Scientist: The target is Protein RnfH: MSARLSIEVCYASAGEQALIAVELPEGATLRQALDASGILRRFPQIDLDTQKVGVFGKLKPLDAVLNDHDRVEIYRPLLVDPKVSRQRRVEKTRKAGSIEGRRWQNKDSR

The starting design is an 80-residue minibinder: SRYALAERLLNRLLELRDEDGKVYEAMALAINDQGDLNAFARADGKTEPVTLEPLSERFLRARDKSGKEFDVTATIIDAQ

Backbone model:
């Protein structure tokens, strides 16, 4: 009762922005904030296999424990080739499937 | 292009500074149909949705939910 977190969960698409406040018990994880907010049900296009999440611009795993007043953010997926993406959004231009994504990490961590 | 300017800031944590020197921490999470950023800006512990129109590489026009516009400079502050 005396230990609770005030958490915000935010998401944006080209046509919409959502900011959802939730209260969670101390020790709550990022996954629990997503669940409590209902944001994945509200925006079924969110795919956590391709979209990273984090807090204040820093990537976090879903089991990360949150601090009071954290803002949970759902990021846009990284595009492998913007020009190919504009023509045709095919994952084969990433070459990657998830298994070999590490071979291509030459620019994603600026 | 305006899209290229916006794309530089997508998924980045930004420090925005308005003409009065007020500082906002903002996260740009999408680009809308007009090439502007859909973002969330925080000041004084409160987050609000904003739209950020790129004017140049460092200058944006912010528009809040009430439709009020103000110009800001933007610095990328995620070191990661």

How does it sit?

Colleague: Every complex here is a computed model, and every binding outcome is a prediction drawn from those models. The binder lays its strands against RnfH. Binder Leu29 and Phe40 meet the area around target Cys10, Glu25 pairs with target Arg71, and the backbones of Ala39 and Val50 hydrogen-bond to target Gln17.

Scientist: Binder Leu13 rests against target Phe56. What does Leu13 to Phe do?

Colleague: Predicted affinity decreases, so Leu stays. The ring reaches target Gly57 as well as Phe56, but may fit this spot less comfortably.

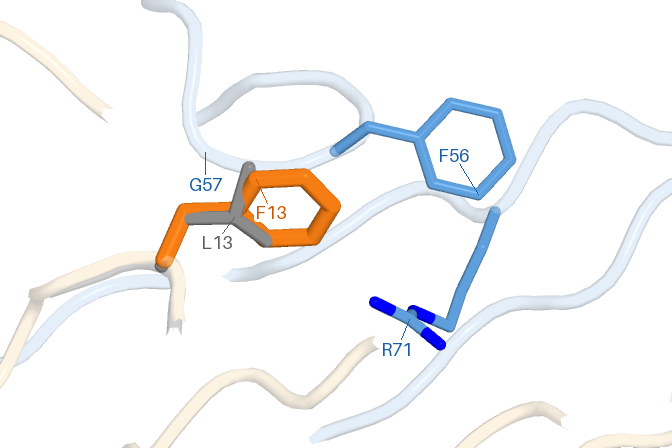
Leu13 to Phe beside target Phe56, Gly57 and Arg71, with the old side chain gray, the new one orange and target residues blue. Dashes in these pictures mark polar contacts in a single prediction; only those that persist from model to model count as bonds in the text.

Scientist: What about Met27 to Val? Met lies against target Gly57, Glu73 and Tyr75.

Colleague: That is predicted to be beneficial, and it becomes the best design so far. Val contacts target Arg71 and Glu73. Its branched, less flexible side chain probably suits the strand.

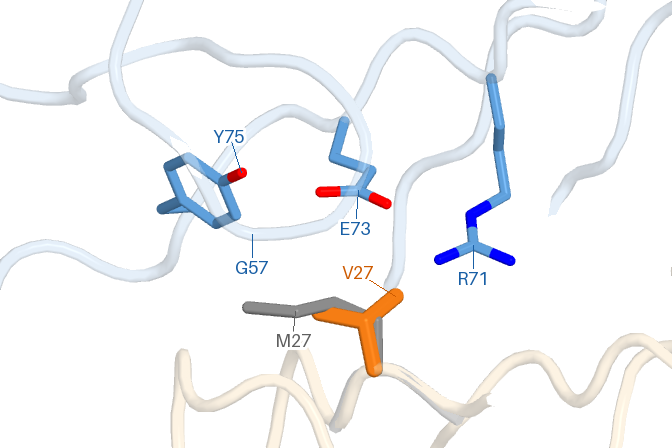
Met27 to Val near target Gly57, Arg71, Glu73 and Tyr75.

Scientist: Building on that, a candidate combines Leu13 to Val with Leu29 to Tyr. Leu13 touches target Phe56, and Leu29 touches target Cys10, Glu73 and Tyr75.

Colleague: Predicted affinity decreases sharply, and both are dropped. No reliable binding arrangement emerges, so the contacts cannot tell us which mutation is responsible.

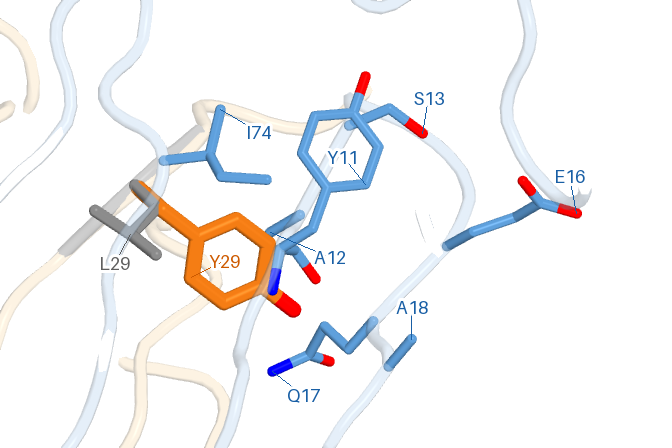
Leu29 to Tyr, overlaid on the earlier pose, near target Tyr11, Ala12 and Ile74.

Scientist: And Ala26 to Gln with Thr51 to Ala? The old residues only graze target Arg71 and Gln17, respectively.

Colleague: The pair is computed to be strongly unfavorable and is discarded. The binder's placement becomes uncertain, which such marginal contacts do not explain.

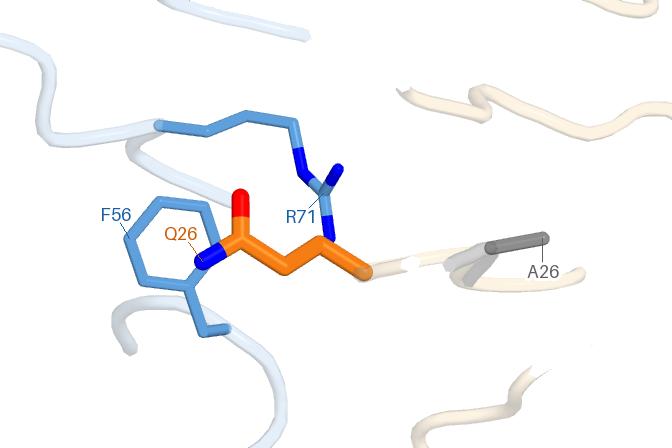
Ala26 to Gln, overlaid on the earlier pose, near target Phe56 and Arg71.

Scientist: How about Leu10 to Val with Leu13 to Arg? Those leucines meet target Arg76 and Phe56, respectively.

Colleague: Predicted affinity increases, and both carry forward. Those contacts persist, although Arg13 sits near the similarly positive target Arg71. Binder Glu7 gains a salt bridge to target Arg76, and Glu25 regains its bridge to target Arg71. These may contribute, but neither mutation can take sole credit.

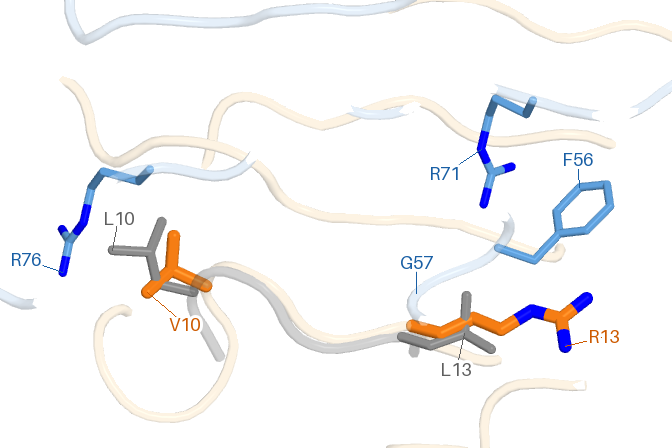
Leu10 to Val and Leu13 to Arg with target Phe56, Gly57, Arg71 and Arg76.

Scientist: Given that bridge to target Arg71, what does Glu25 to Asp do?

Colleague: It is computed to be favorable and joins the best design so far. Asp keeps the bridge, and its backbone now hydrogen-bonds to the same arginine. The shorter side chain may let the strand settle closer.

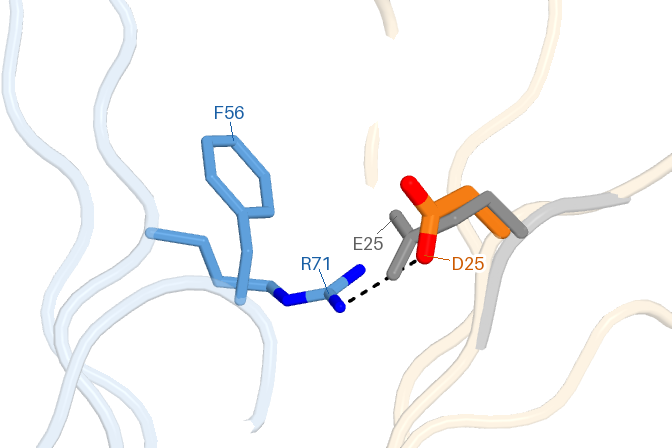
Glu25 to Asp beside target Phe56 and Arg71.

Scientist: Binder Arg42 forms a salt bridge with target Glu8 and also meets the target's Phe56 and His69 backbone, close to Arg71. What about Arg42 to Trp?

Colleague: Predicted affinity decreases greatly, so Arg stays. Trp merely brushes target Arg71. Losing the salt bridge and the hydrogen bond to target His69 probably outweighs any relief from charge repulsion.

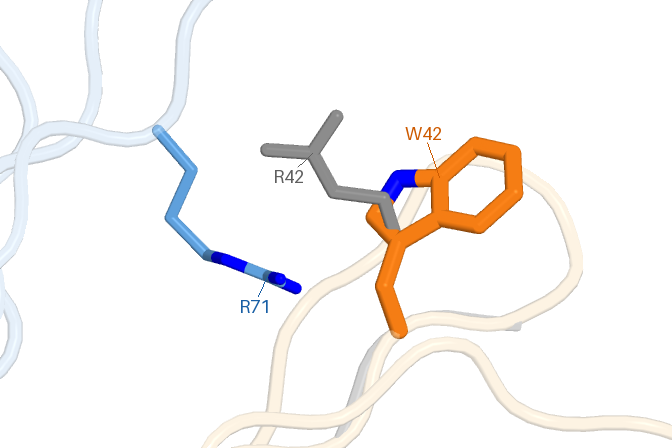
Arg42 to Trp near target Arg71, with the old binder overlaid on the new pose.

Scientist: Binder Leu29 now sits against target Cys10, Tyr11 and Tyr75. How does Leu29 to Gln fare?

Colleague: It is predicted to be deleterious and is not kept. Gln hydrogen-bonds to the target backbone at Cys10, Ala12 and Ile74, but leaves Tyr75, and binder Arg13 loses a hydrogen bond to target Phe56. The new bonds may not repay the cost of burying a polar group.

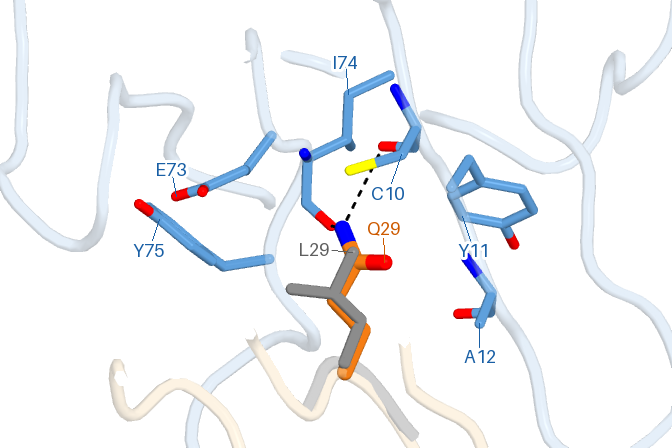
Leu29 to Gln among target Cys10, Tyr11, Ala12, Ile74 and Tyr75.

Scientist: And Arg13 to Trp? Arg currently touches target Phe56 and Gly57, and bonds to the Phe56 backbone.

Colleague: That is computed to be highly unfavorable, so Arg remains. Trp touches both residues but lacks the hydrogen bond, and its bulk may add to the cost.

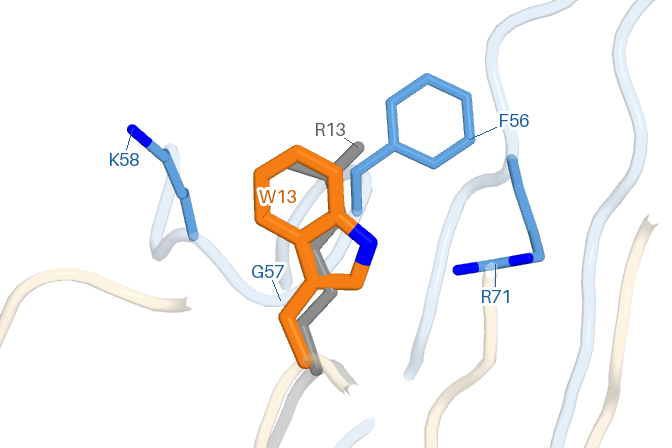
Arg13 to Trp near target Phe56, Gly57 and Lys58, with the old binder overlaid on the new pose.

Scientist: From those same contacts, what does Arg13 to Val give?

Colleague: Predicted affinity decreases, and Arg again stays. Val retains only target Gly57, presumably being too short to reach Phe56.

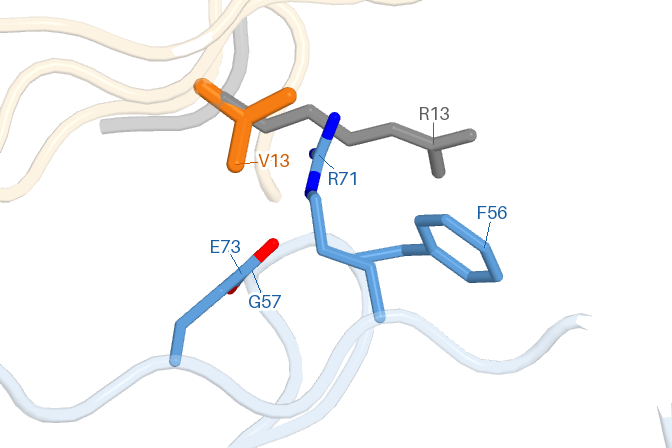
Arg13 to Val beside target Phe56, Gly57, Arg71 and Glu73.

Scientist: Consider Val10 to Ile with Arg13 to Leu. Val touches target Arg76, while Arg holds target Phe56 and Gly57.

Colleague: This candidate is predicted to be deleterious and is set aside. Ile still meets target Arg76, and Leu meets target Phe56 without the hydrogen bond. Binder Asp25 loses its backbone bond to target Arg71, Val27 loses touch with that arginine, and binder Arg42 loses its bridge to target Glu8. That suggests a wider shift in seating.

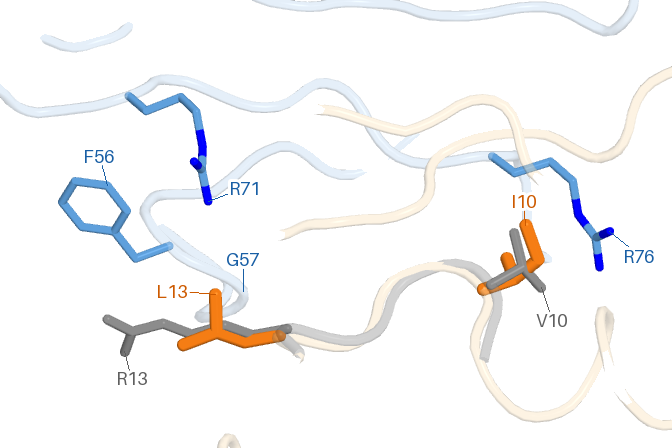
Val10 to Ile and Arg13 to Leu near target Phe56, Arg71 and Arg76, with the old binder overlaid on the new pose.

Scientist: What of Asn11 to Glu with Leu29 to Phe? Asn contacts target Tyr75 and Arg76, bonding to the latter's backbone, and Leu contacts target Cys10, Tyr11 and Tyr75.

Colleague: Together they are computed to be very unfavorable, and neither is kept. The complex has no dependable pose. Crowding by the ring or the added charge could be responsible.

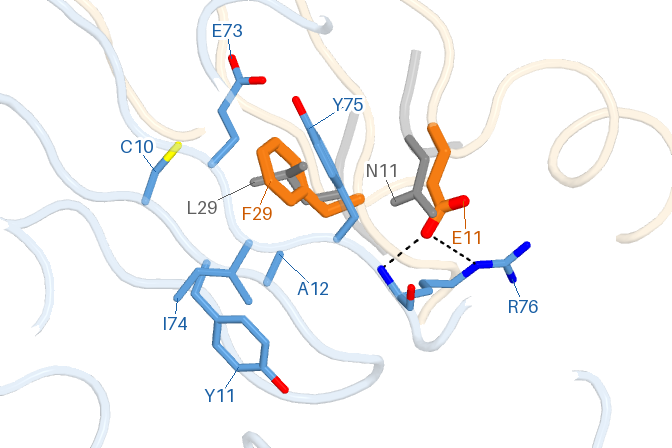
Asn11 to Glu and Leu29 to Phe near target Cys10, Tyr11, Tyr75 and Arg76.

Scientist: And Leu29 to Trp alone, at that same patch around target Cys10?

Colleague: Predicted affinity decreases steeply, so Leu stays. The binder cannot be placed with confidence, perhaps because the patch has no room for so large a ring.

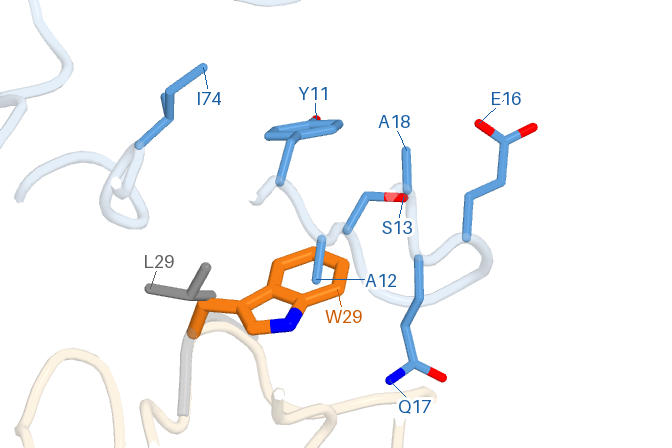
Leu29 to Trp, overlaid on the earlier pose, near target Tyr11, Ala12 and Ile74.

Scientist: Binder Val50 bonds through its backbone to target Gln17. What does Val50 to Leu do?

Colleague: It is predicted to be neutral, and Val is retained. The bond survives, probably because it depends little on the side chain.

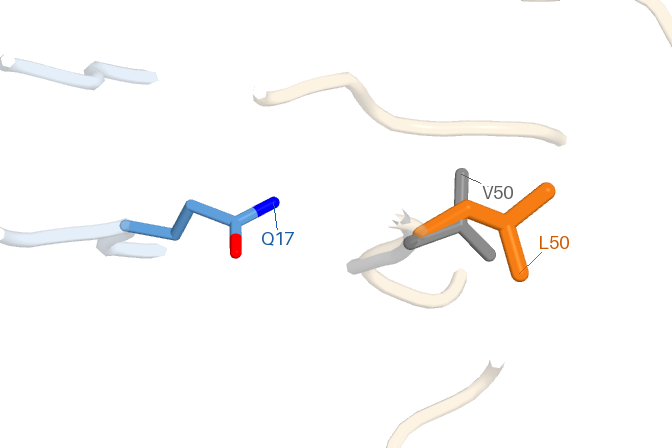
Val50 to Leu beside target Gln17.

Scientist: How about Glu48 to Gln? Glu only skims target Leu19.

Colleague: Predicted affinity is about unchanged, so Glu stays. Gln makes the same glancing contact, suggesting that the charge matters little here.

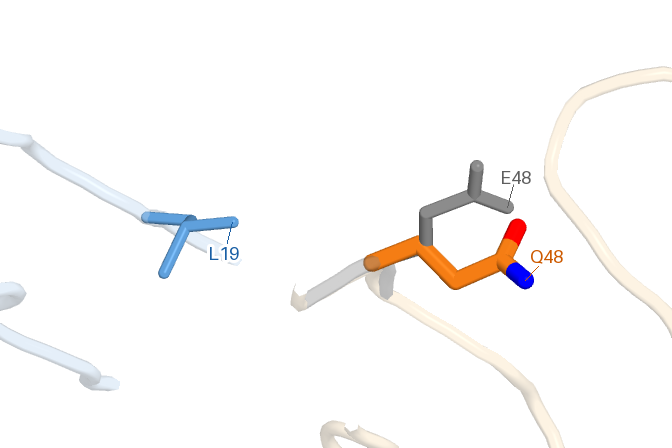
Glu48 to Gln beside target Leu19.

Scientist: Take Glu7 to Leu with Leu29 to Ala. Glu pairs with target Arg76, and Leu29 covers target Cys10, Tyr11 and Tyr75.

Colleague: The combination is predicted to be strongly deleterious and is dropped. Leu7 hardly reaches target Arg76, while Ala29 now makes a backbone-to-backbone hydrogen bond with it. Binder Asn11 stops resting on that arginine, Arg13 loses its bond to target Phe56, and binder Phe40 picks up target Ala12. Removing both a salt bridge and nonpolar bulk may let the binder slide.

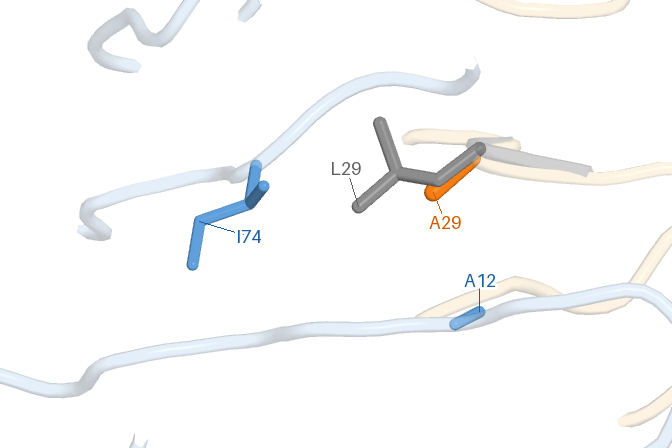
Leu29 to Ala near target Ala12 and Ile74, with the old binder overlaid on the new pose.

Scientist: What about Val27 to Tyr with Asn32 to Trp? Val meets target Arg71 and Glu73, and Asn meets target Ala14.

Colleague: Predicted affinity decreases sharply, and neither carries forward. No trustworthy pose results. Either large ring might obstruct the fit, but their effects cannot be separated.

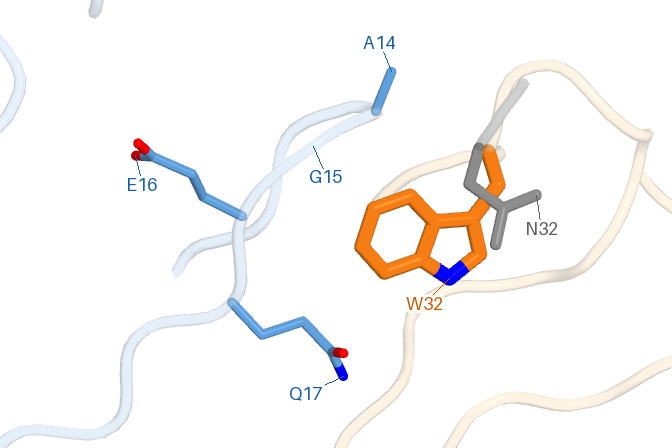
Asn32 to Trp, overlaid on the earlier pose, near target Ala14, Gly15, Glu16 and Gln17.

Scientist: Which design is best overall?

Colleague: The one carrying Leu10 to Val, Leu13 to Arg, Glu25 to Asp and Met27 to Val. It is computed to be far more favorable than the start, with a confidently modelled interface. Its sequence is: SRYALAERLVNRRLELRDEDGKVYDAVALAINDQGDLNAFARADGKTEPVTLEPLSERFLRARDKSGKEFDVTATIIDAQ

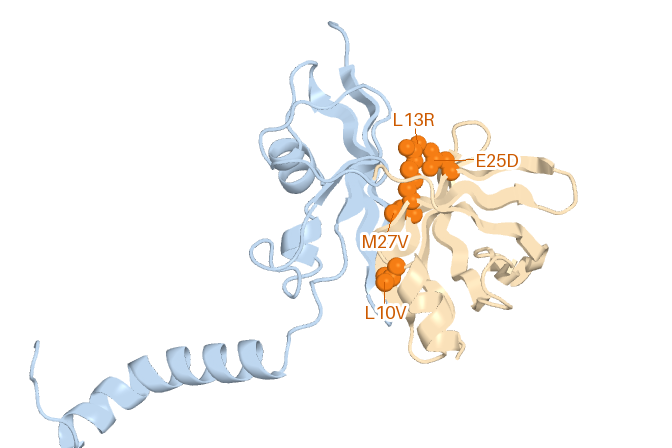
The final complex, with the target pale blue, the binder pale orange and the side chains that differ from the start as orange spheres.

Scientist: So what does this target want from a binder?

Colleague: The predictions favor a medium-sized nonpolar Leu at binder position 29, against target Cys10, Tyr11 and Tyr75, and a compact Val at 27. They favor a short, acidic Asp at 25 facing target Arg71, and arginines at 13 and 42 that bond to the target backbone, with Arg42 also pairing with target Glu8.

Binder Glu7, Val10 and Asn11 meet target Arg76, though no candidate isolates their contributions. Binder Asn38, Ala39 and Phe40 hold the region around target Gln17 in the models, but their alternatives are unexplored. Conservative mutations at binder positions 48 and 50 appear neutral.

The predictions argue against aromatic rings at binder positions 13, 29 and 42, a polar Gln at 29, and shortening Arg13 to Val.